# Shaping a minibinder interface against CusF

The target is CusF from Roseobacteraceae, a protein involved in copper and silver efflux. The site lies mainly on its strands and adjoining loops, where methionines and leucines sit among lysines, arginines and aspartates. All structures and binding outcomes described here come from computation, and none has been checked by experiment.

Target sequence: MKHFVFAAALALAAAPALADGHFADGTITKIDPQWNKLTIDHGPLANLDMPAMRMVFEVSESVAIDDLAEGDRISFAADRVNGKLTVVEMAR

Starting minibinder, 94 residues: SEKIEKAKELIKAIADFLEFAKENEDEKEVKKEIEKLAEKIKKFAEELGDPFLYSLYFFLKTSKNLELKKDVLYNTREGLEREVEEEEKKEENQ

Backbone model:
Amino acid sequence: MKHFVFAAALALAAAPALADGHFADGTITKIDPQWNKLTIDHGPLANLDMPAMRMVFEVSESVAIDDLAEGDRISFAADRVNGKLTVVEMAR
Amino acid sequence: SEKIEKAKELIKAIADFLEFAKENEDEKEVKKEIEKLAEKIKKFAEELGDPFLYSLYFFLKTSKNLELKKDVLYNTREGLEREVEEEEKKEENQ
């Protein structure tokens, strides 16, 4: 526990390129490529007024999911696309 | 299996709500139906021991964002439908 503060500070400094106000951290729990869906345990999504939860998202055509695995930690942006909650941007 | 049948029951409940909400513009009636659905989801969470169904229940009880509740429920239903389809395929191939 002594090194929590150091690791947290480094993680914040290492992610400035993803701080556009629409990104959340999450862990992939299921990948459904046949239906172009991801299930993600994620932190809050303030742009959607959504709390931390496990959620099934549609995936935008612009987001590649071929190299993802269950358990992967990601940073992602979500929005409504055609009325569906959709991952529109992803970073590892 | 019993898990598949419970999942189908939940899918039906969500689908019925979404159809009701699509046909009804009265926000008071839609909110009342969400409360009924939330209590059913809580029962499923307890029966299945599923912490994310507890999370869904809590979200539905506490969020004031009606359109978000509908969108979350729509995506949840689709996810459950795909899970049931996959599980039925596994049982059919056994």
């Amino acid at each position: 526990m002594k090194h929590f503060v150091f690791a947290a500070a480094l993680a914040l400094a290492a992610a400035p390129a993803l701080a556009d106000g629409h990104f959340a951290d999450g862990t992939i729990t299921k990948i459904d490529p046949q239906w172009n869906k991801l299930t993600i345990d994620h932190g809050p999504l303030a742009n959607l007024d959504m709390p931390a939860m496990r959620m099934v998202f549609e995936v935008s055509e612009s987001v590649a999911i071929d190299d993802l695995a269950e358990g992967d930690r990601i940073s992602f942006a979500a929005d409504r696309v055609n009325g569906k909650l959709t991952v529109v941007e992803m970073a590892r | 299996s019993e898990k598949i049948e419970k999942a189908k029951e939940l899918i039906k409940a969500i689908a019925d709500f979404l159809e009701f909400a699509k046909e009804n513009e009265d926000e008071k009636e839609v909110k009342k139906e969400i409360e009924k659905l939330a209590e059913k989801i809580k029962k499923f969470a307890e029966e299945l021991g599923d912490p994310f169904l507890y999370s869904l229940y809590f979200f539905l009880k506490t969020s004031k964002n009606l359109e978000l509740k509908k969108d979350v429920l729509y995506n949840t239903r689709e996810g459950l439908e795909r899970e049931v389809e996959e599980e039925e395929k596994k049982e059919e191939n056994q």

Each design is made from, and compared with, the working design, meaning the best one so far. Replacements are always in the binder, which meets the target through helices 3 and 4.

## The methionine-rich loop and strand

The first design changes Asn75 to Ser and Thr76 to Gln in helix 4. Asn75 rests on target Met55 and hydrogen-bonds to the backbone of target Val56 and Leu85, while Thr76 only grazes that methionine. Introduced into the binder, the pair gives an improved predicted affinity. Ser75 keeps the Met55 and Val56 contacts, and Gln76 bonds to the backbone of target Arg54. The longer reach of glutamine may help, although neither replacement is tested alone. Both enter the working design.

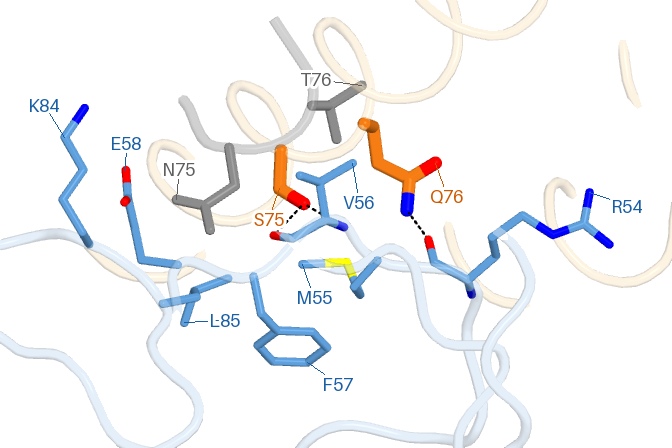
Asn75 to Ser and Thr76 to Gln, with old side chains in gray, new ones in orange and target residues, including Arg54, Met55, Val56 and Leu85, in blue. Throughout, dashed lines are the polar contacts of just the one model drawn; the text goes by what most predictions agree on, which may be fewer bonds.

In helix 3, Ser55 to Trp is paired with Phe59 to Val. The serine bonds to the backbone of target Ala52, and the phenylalanine covers target Met50, Pro51 and Met53. The modelled hold on the target becomes far looser. No reliable placement of the binder emerges, so contacts cannot explain the loss, though tryptophan may be too bulky so near the target backbone.

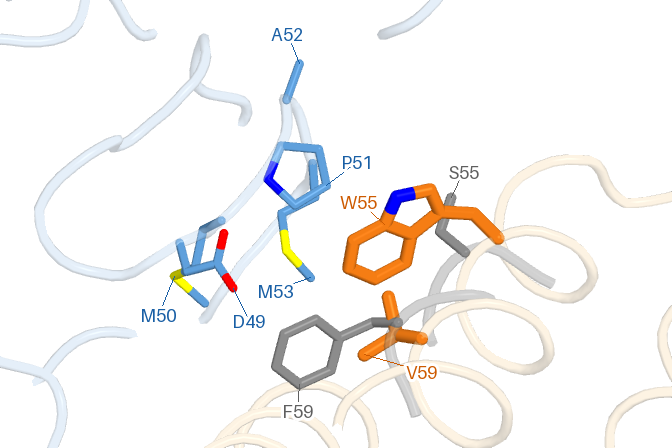
Ser55 to Trp and Phe59 to Val beside target Met50, Pro51, Ala52 and Met53.

The next design combines Leu56 to Ile, at a helix 3 position that skims target Met53, with Gln76 to Arg, at the residue bonded to the backbone of target Arg54. Together they greatly weaken predicted binding. Ile56 remains marginal, while Arg76 loses the bond and only brushes target Arg54 and Met55. Trading a backbone partner for a positive charge beside an arginine is a plausible cause, but Ile56 may contribute.

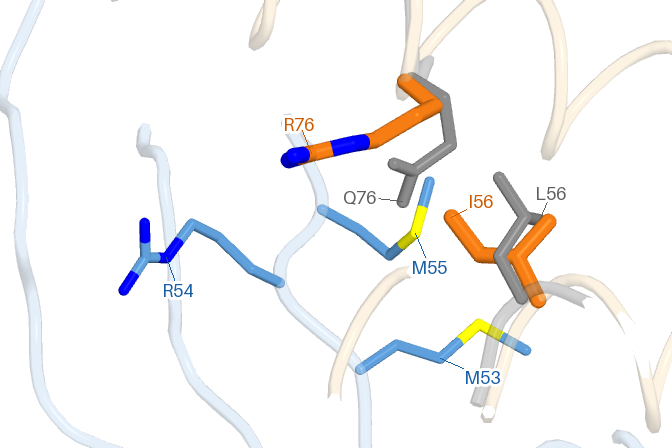
Leu56 to Ile and Gln76 to Arg with target Met53, Arg54 and Met55.

Asn65 to Asp alters a loop residue with no lasting target contact, and the accompanying Ser75 to Ala removes the hydroxyl bonded to target Val56. Computed affinity is essentially conserved. Ala75 still lies against target Met55, and Asp65 forms a salt bridge with target Arg80. Either the serine's bond is dispensable or the new bridge offsets its loss. Neither replacement is kept.

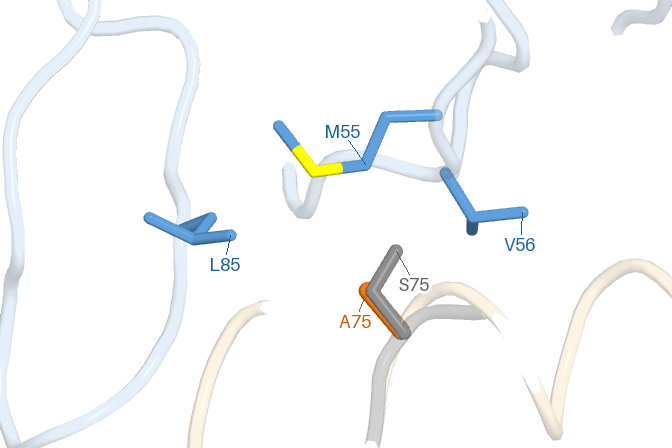
Ser75 to Ala near target Met55, Val56 and Leu85, with the old binder overlaid on the new pose.

## Helix 4 along the strands

Glu78 to Gln neutralizes a side chain that pairs with target Lys37 and leans on target Val56. The predicted hold is neither appreciably tighter nor looser. Gln78 makes only glancing contact with both, suggesting that this salt bridge adds little, as is common for charges exposed to water. Glu78 stays.

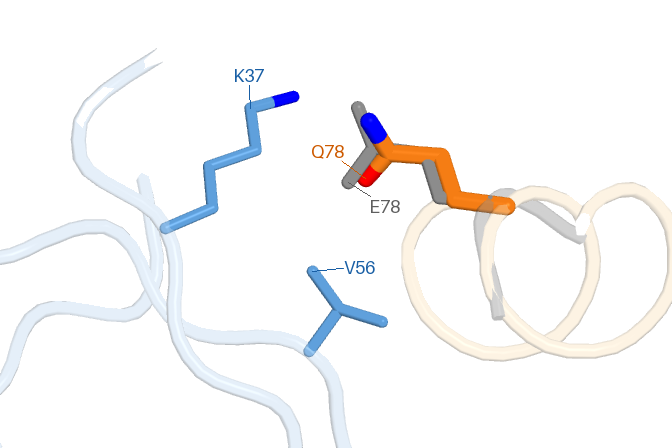
Glu78 to Gln with target Lys37 and Val56.

Ser75 to Val returns to the position that touches target Met55 and bonds to the backbone of target Val56. This replacement sharply weakens modelled binding. Valine contacts both residues but has no hydroxyl, and elsewhere binder Phe59 parts from target Met50 and binder Arg82 from target Thr39. Since the alanine design also lacks the hydroxyl, the likelier problem is a branched side chain nudging the helix out of position.

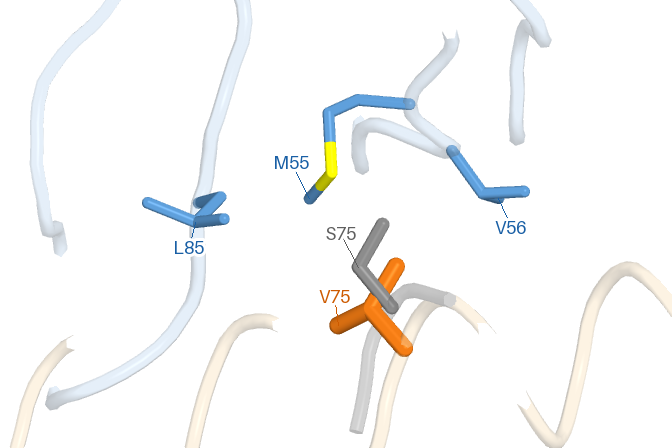
Ser75 to Val with target Met55, Val56 and Leu85.

Further along helix 4, Glu83 to Asp shortens a salt-bridge partner of target Arg54. The resulting affinity is predicted to be about the same. Asp83 pairs with target Lys30 instead, so one bridge apparently substitutes for another. The working design retains Glu83.

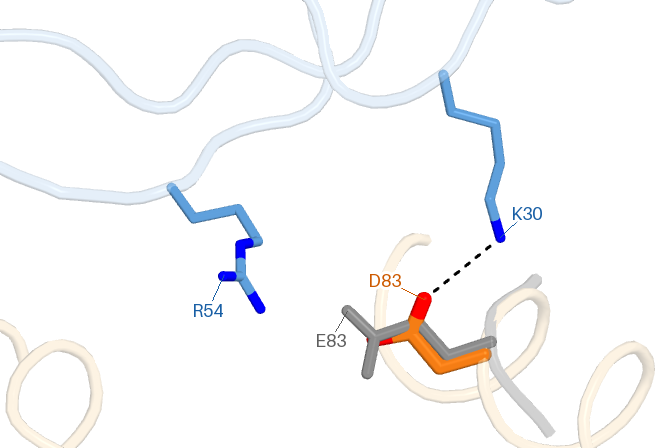
Glu83 to Asp with target Lys30 and Arg54.

## Around target Arg54 and Arg80

Phe52 to Asn removes a helix 3 ring that lies against target Asp41, Met53 and Arg54. The computed hold becomes far tighter. Asn52 stays against Arg54 and hydrogen-bonds to its backbone, while binder Asp50 gains a salt bridge to the same arginine. A small, neutral amide probably suits this charged patch better than an aromatic ring, because it can satisfy an exposed backbone group. Asn52 is carried forward.

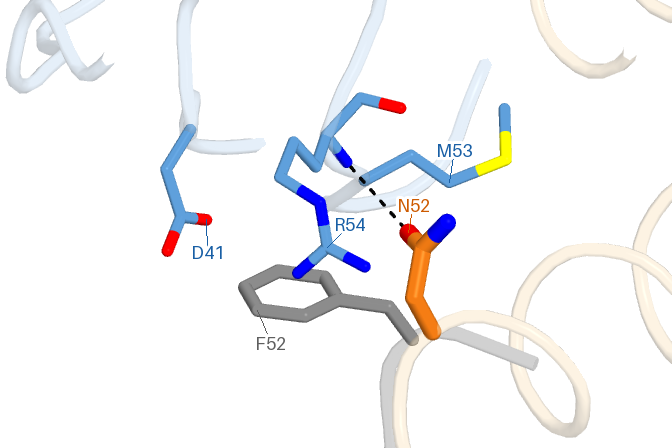
Phe52 to Asn with target Asp41, Met53 and Arg54.

Early in helix 4, Glu67 to Gln accompanies Leu68 to Lys. Glu67 scarcely reaches target Arg80, whereas Leu68 nestles among target Leu48, Met50 and Arg80. The pair greatly weakens predicted binding. Gln67 now rests on Arg80, and Lys68 touches Leu48 and bonds to its backbone but gives up the leucine's other partners. A positive charge in a partly hydrophobic patch near an arginine is the likely liability, although it is not isolated here.

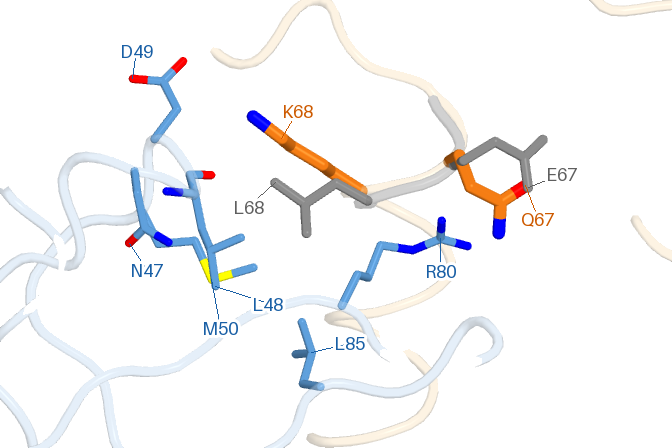
Glu67 to Gln and Leu68 to Lys with target Leu48, Met50 and Arg80.

Asp71 to Ser and Arg82 to Gln both remove charges from helix 4. Asp71 pairs with target Arg80 and touches target Leu85; Arg82 pairs with target Asp32 but sits near the like charge of target Lys30. Introduced together, they give an improved computed affinity. Ser71 hydrogen-bonds to Arg80 and the backbone of target Gly83, while Gln82 lies along Lys30 and bonds to target Thr39. Binder Tyr74 also settles on target Lys84, though the bridge from binder Asp50 is lost. Neutral hydrogen bonds and relief of repulsion may outweigh the missing salt bridges. Both replacements join the working design.

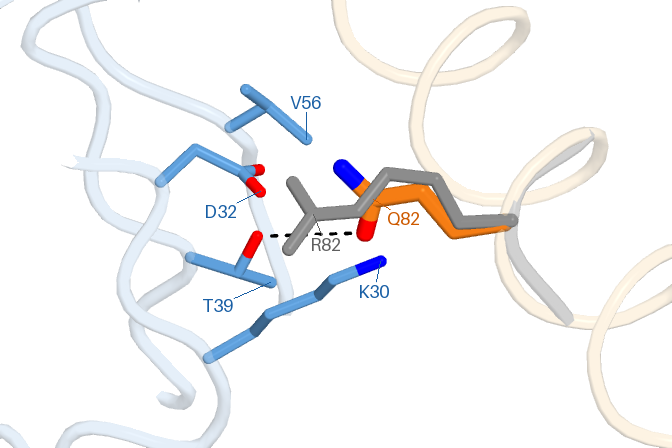
Arg82 to Gln near target Lys30, Asp32 and Thr39, with the old binder overlaid on the new pose.

Glu67 to Gly strips a residue that now engages target Arg80 through packing, a salt bridge and a hydrogen bond from its own backbone. The expected hold is little changed. Only the backbone bond survives, which implies that the side chain contributes little. Glycine is not adopted.

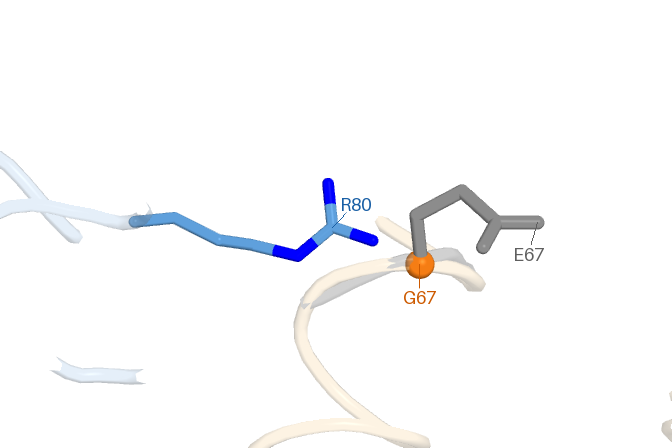
Glu67 to Gly with target Arg80.

## The loop surface and its flanks

Ser55 to Phe is combined with Leu68 to Gly. Ser55 bonds to the backbone of target Ala52 and touches target Met53, and Leu68 rests on target Leu48. These replacements severely weaken modelled binding. Phe55 merely skims the serine's partners, Gly68 only grazes target Arg80, and binder Phe59 and Ser75 lose contact with target Met53 and Met55, respectively. Crowding at position 55 would agree with the tryptophan design, but glycine also removes packing and may destabilize the helix.

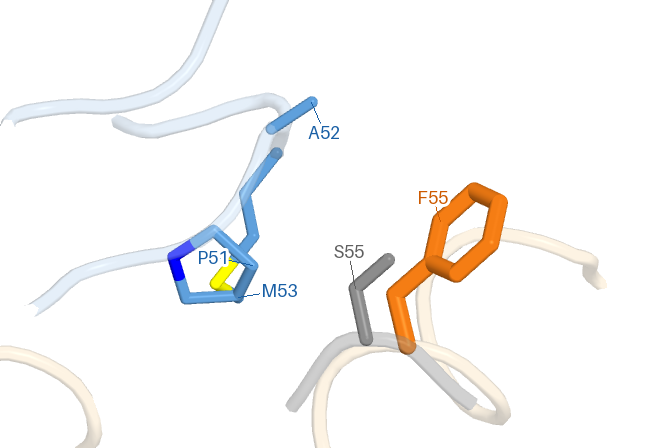
Ser55 to Phe with target Pro51, Ala52 and Met53.

Pro51 to Ala changes a helix 3 residue without a regular target partner, while Glu78 to Asp shortens the contact with target Lys37 and Val56. Predicted affinity is broadly conserved. Ala51 remains uninvolved, and Asp78 keeps the salt bridge but leaves Val56, again suggesting a tolerant position. The working design is unchanged.

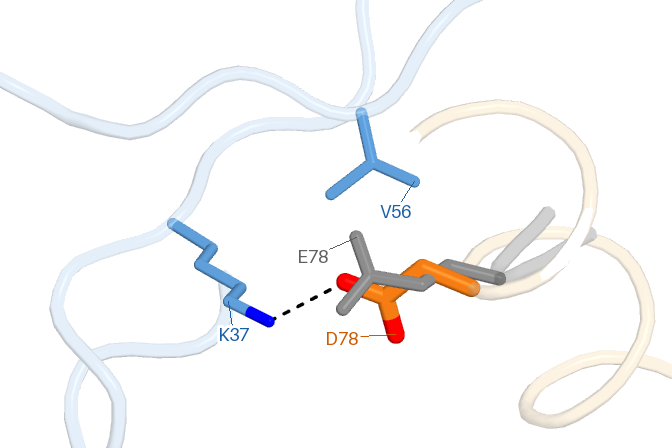
Glu78 to Asp with target Lys37 and Val56.

Phe58 to Trp and Glu67 to Asp alter, respectively, a helix 3 ring lying on target Pro51 and a partner of target Arg80. The computed hold is about as tight as before. Trp58 finds no stable contact and Asp67 hardly reaches the arginine, while binder Leu68 picks up target Met50. Both original side chains therefore seem peripheral, and neither replacement is retained.

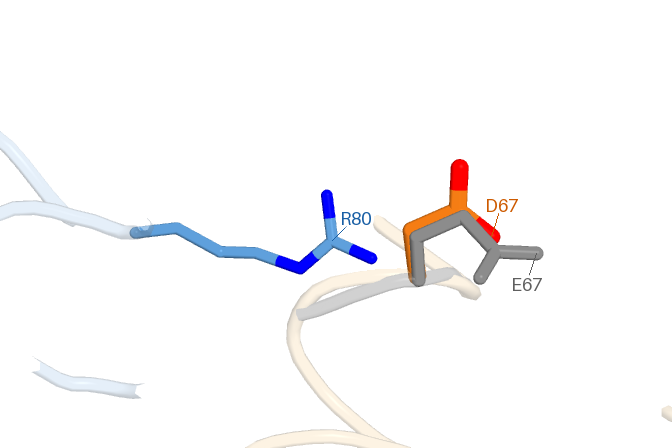
Glu67 to Asp with target Arg80.

Phe59 to Ser and Val72 to Ile both face the methionine-rich surface. Phe59 covers target Met50, Pro51 and Met53, and Val72, in helix 4, meets target Met50, Met55 and Leu85. The pair has almost no effect on predicted binding. Ile72 contacts only Met50, but Ser59 bonds to the backbone of target Asp49, a residue that binder Ser63 and Leu68 now also engage. These new contacts may compensate for the lost hydrophobic packing. Phe59 and Val72 stay.

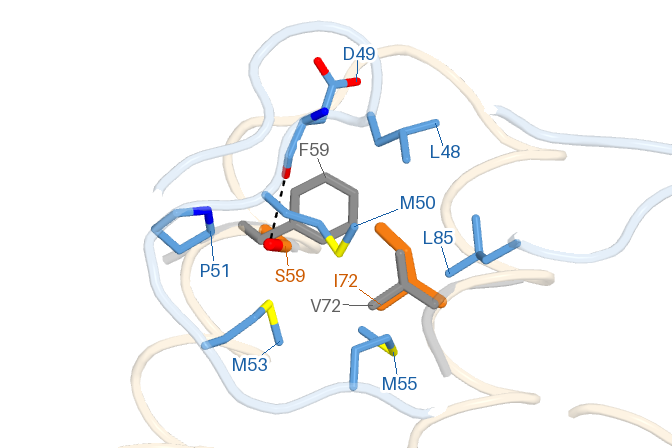
Phe59 to Ser and Val72 to Ile with target Asp49, Met50, Pro51, Met53, Met55 and Leu85.

## The strand surface beside target Arg54

Asn52 to Asp is paired with Tyr74 to Phe. The asparagine lies against target Arg54 and bonds to its backbone, and the tyrosine rests on target Lys84. The modelled affinity is severely compromised. Phe74 preserves the lysine contact, whereas Asp52 exchanges the backbone bond for a salt bridge with Arg54 and sits close to target Asp41. Repulsion and the loss of the amide donor probably explain the result, though a role for Phe74 cannot be excluded.

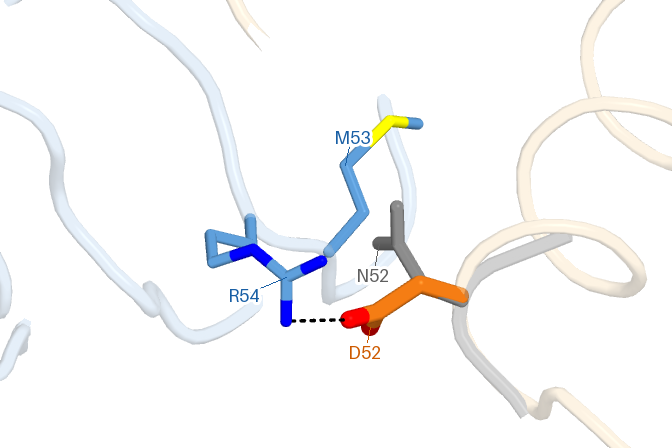
Asn52 to Asp with target Met53 and Arg54.

Gly79 to Met and Glu83 to Trp enlarge two helix 4 residues, the first just within reach of target Val56 and the second paired with target Arg54. The predicted hold is neither clearly tighter nor looser. Met79 spreads over target Thr39, Arg54 and Val56, while Trp83 has no consistent partner. Added packing may balance the lost bridge, or both may matter little. Neither replacement is kept.

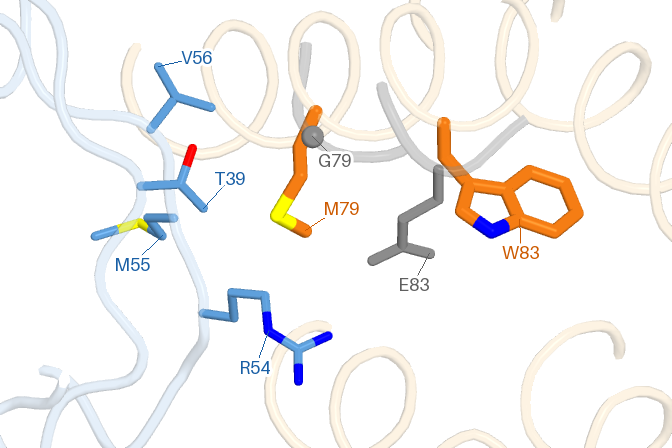
Gly79 to Met and Glu83 to Trp with target Thr39, Arg54 and Val56.

## The interface as a whole

The best design carries Phe52 to Asn, Asp71 to Ser, Asn75 to Ser, Thr76 to Gln and Arg82 to Gln. Its interface is modelled with confidence, and its predicted binding is far better than that of the starting design.

Final sequence: SEKIEKAKELIKAIADFLEFAKENEDEKEVKKEIEKLAEKIKKFAEELGDPNLYSLYFFLKTSKNLELKKSVLYSQREGLEQEVEEEEKKEENQ

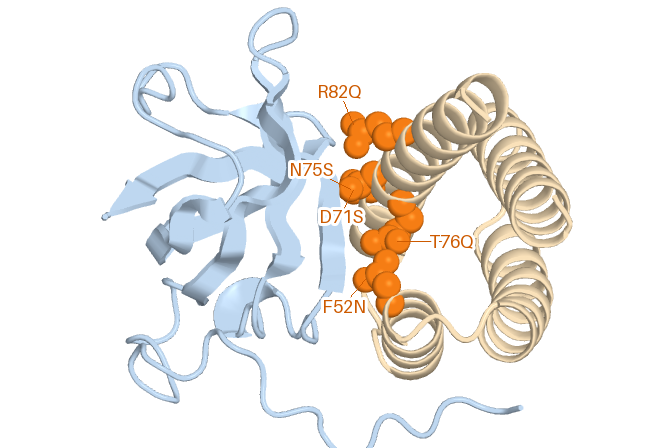
The final complex, with the target in pale blue, the binder in pale orange and side chains that differ from the start as orange spheres.

The predictions favor neutral polar side chains that hydrogen-bond to the target's exposed backbone. Binder Asn52, on the backbone of target Arg54, is the clearest case. Support for Ser75 and Gln76 along that same strand, Ser71 by target Gly83, and Gln82 by the side chain of target Thr39 comes from paired replacements. Binder Phe59, Leu68 and Val72 cover the target's methionines and leucines, although the ring at 59 can be spared in a design that gains other contacts. Salt bridges from binder positions 67, 78 and 83 appear to matter little.

The models disfavor valine at binder position 75 and, on the less certain evidence of paired replacements, aromatic bulk at 55, a negative charge at 52, arginine at 76, and lysine or glycine at 68. They favor a binder that stays small at 55 and 75, keeps a hydrophobic side chain at 68, and offers uncharged amides to the target backbone at 52 and 76.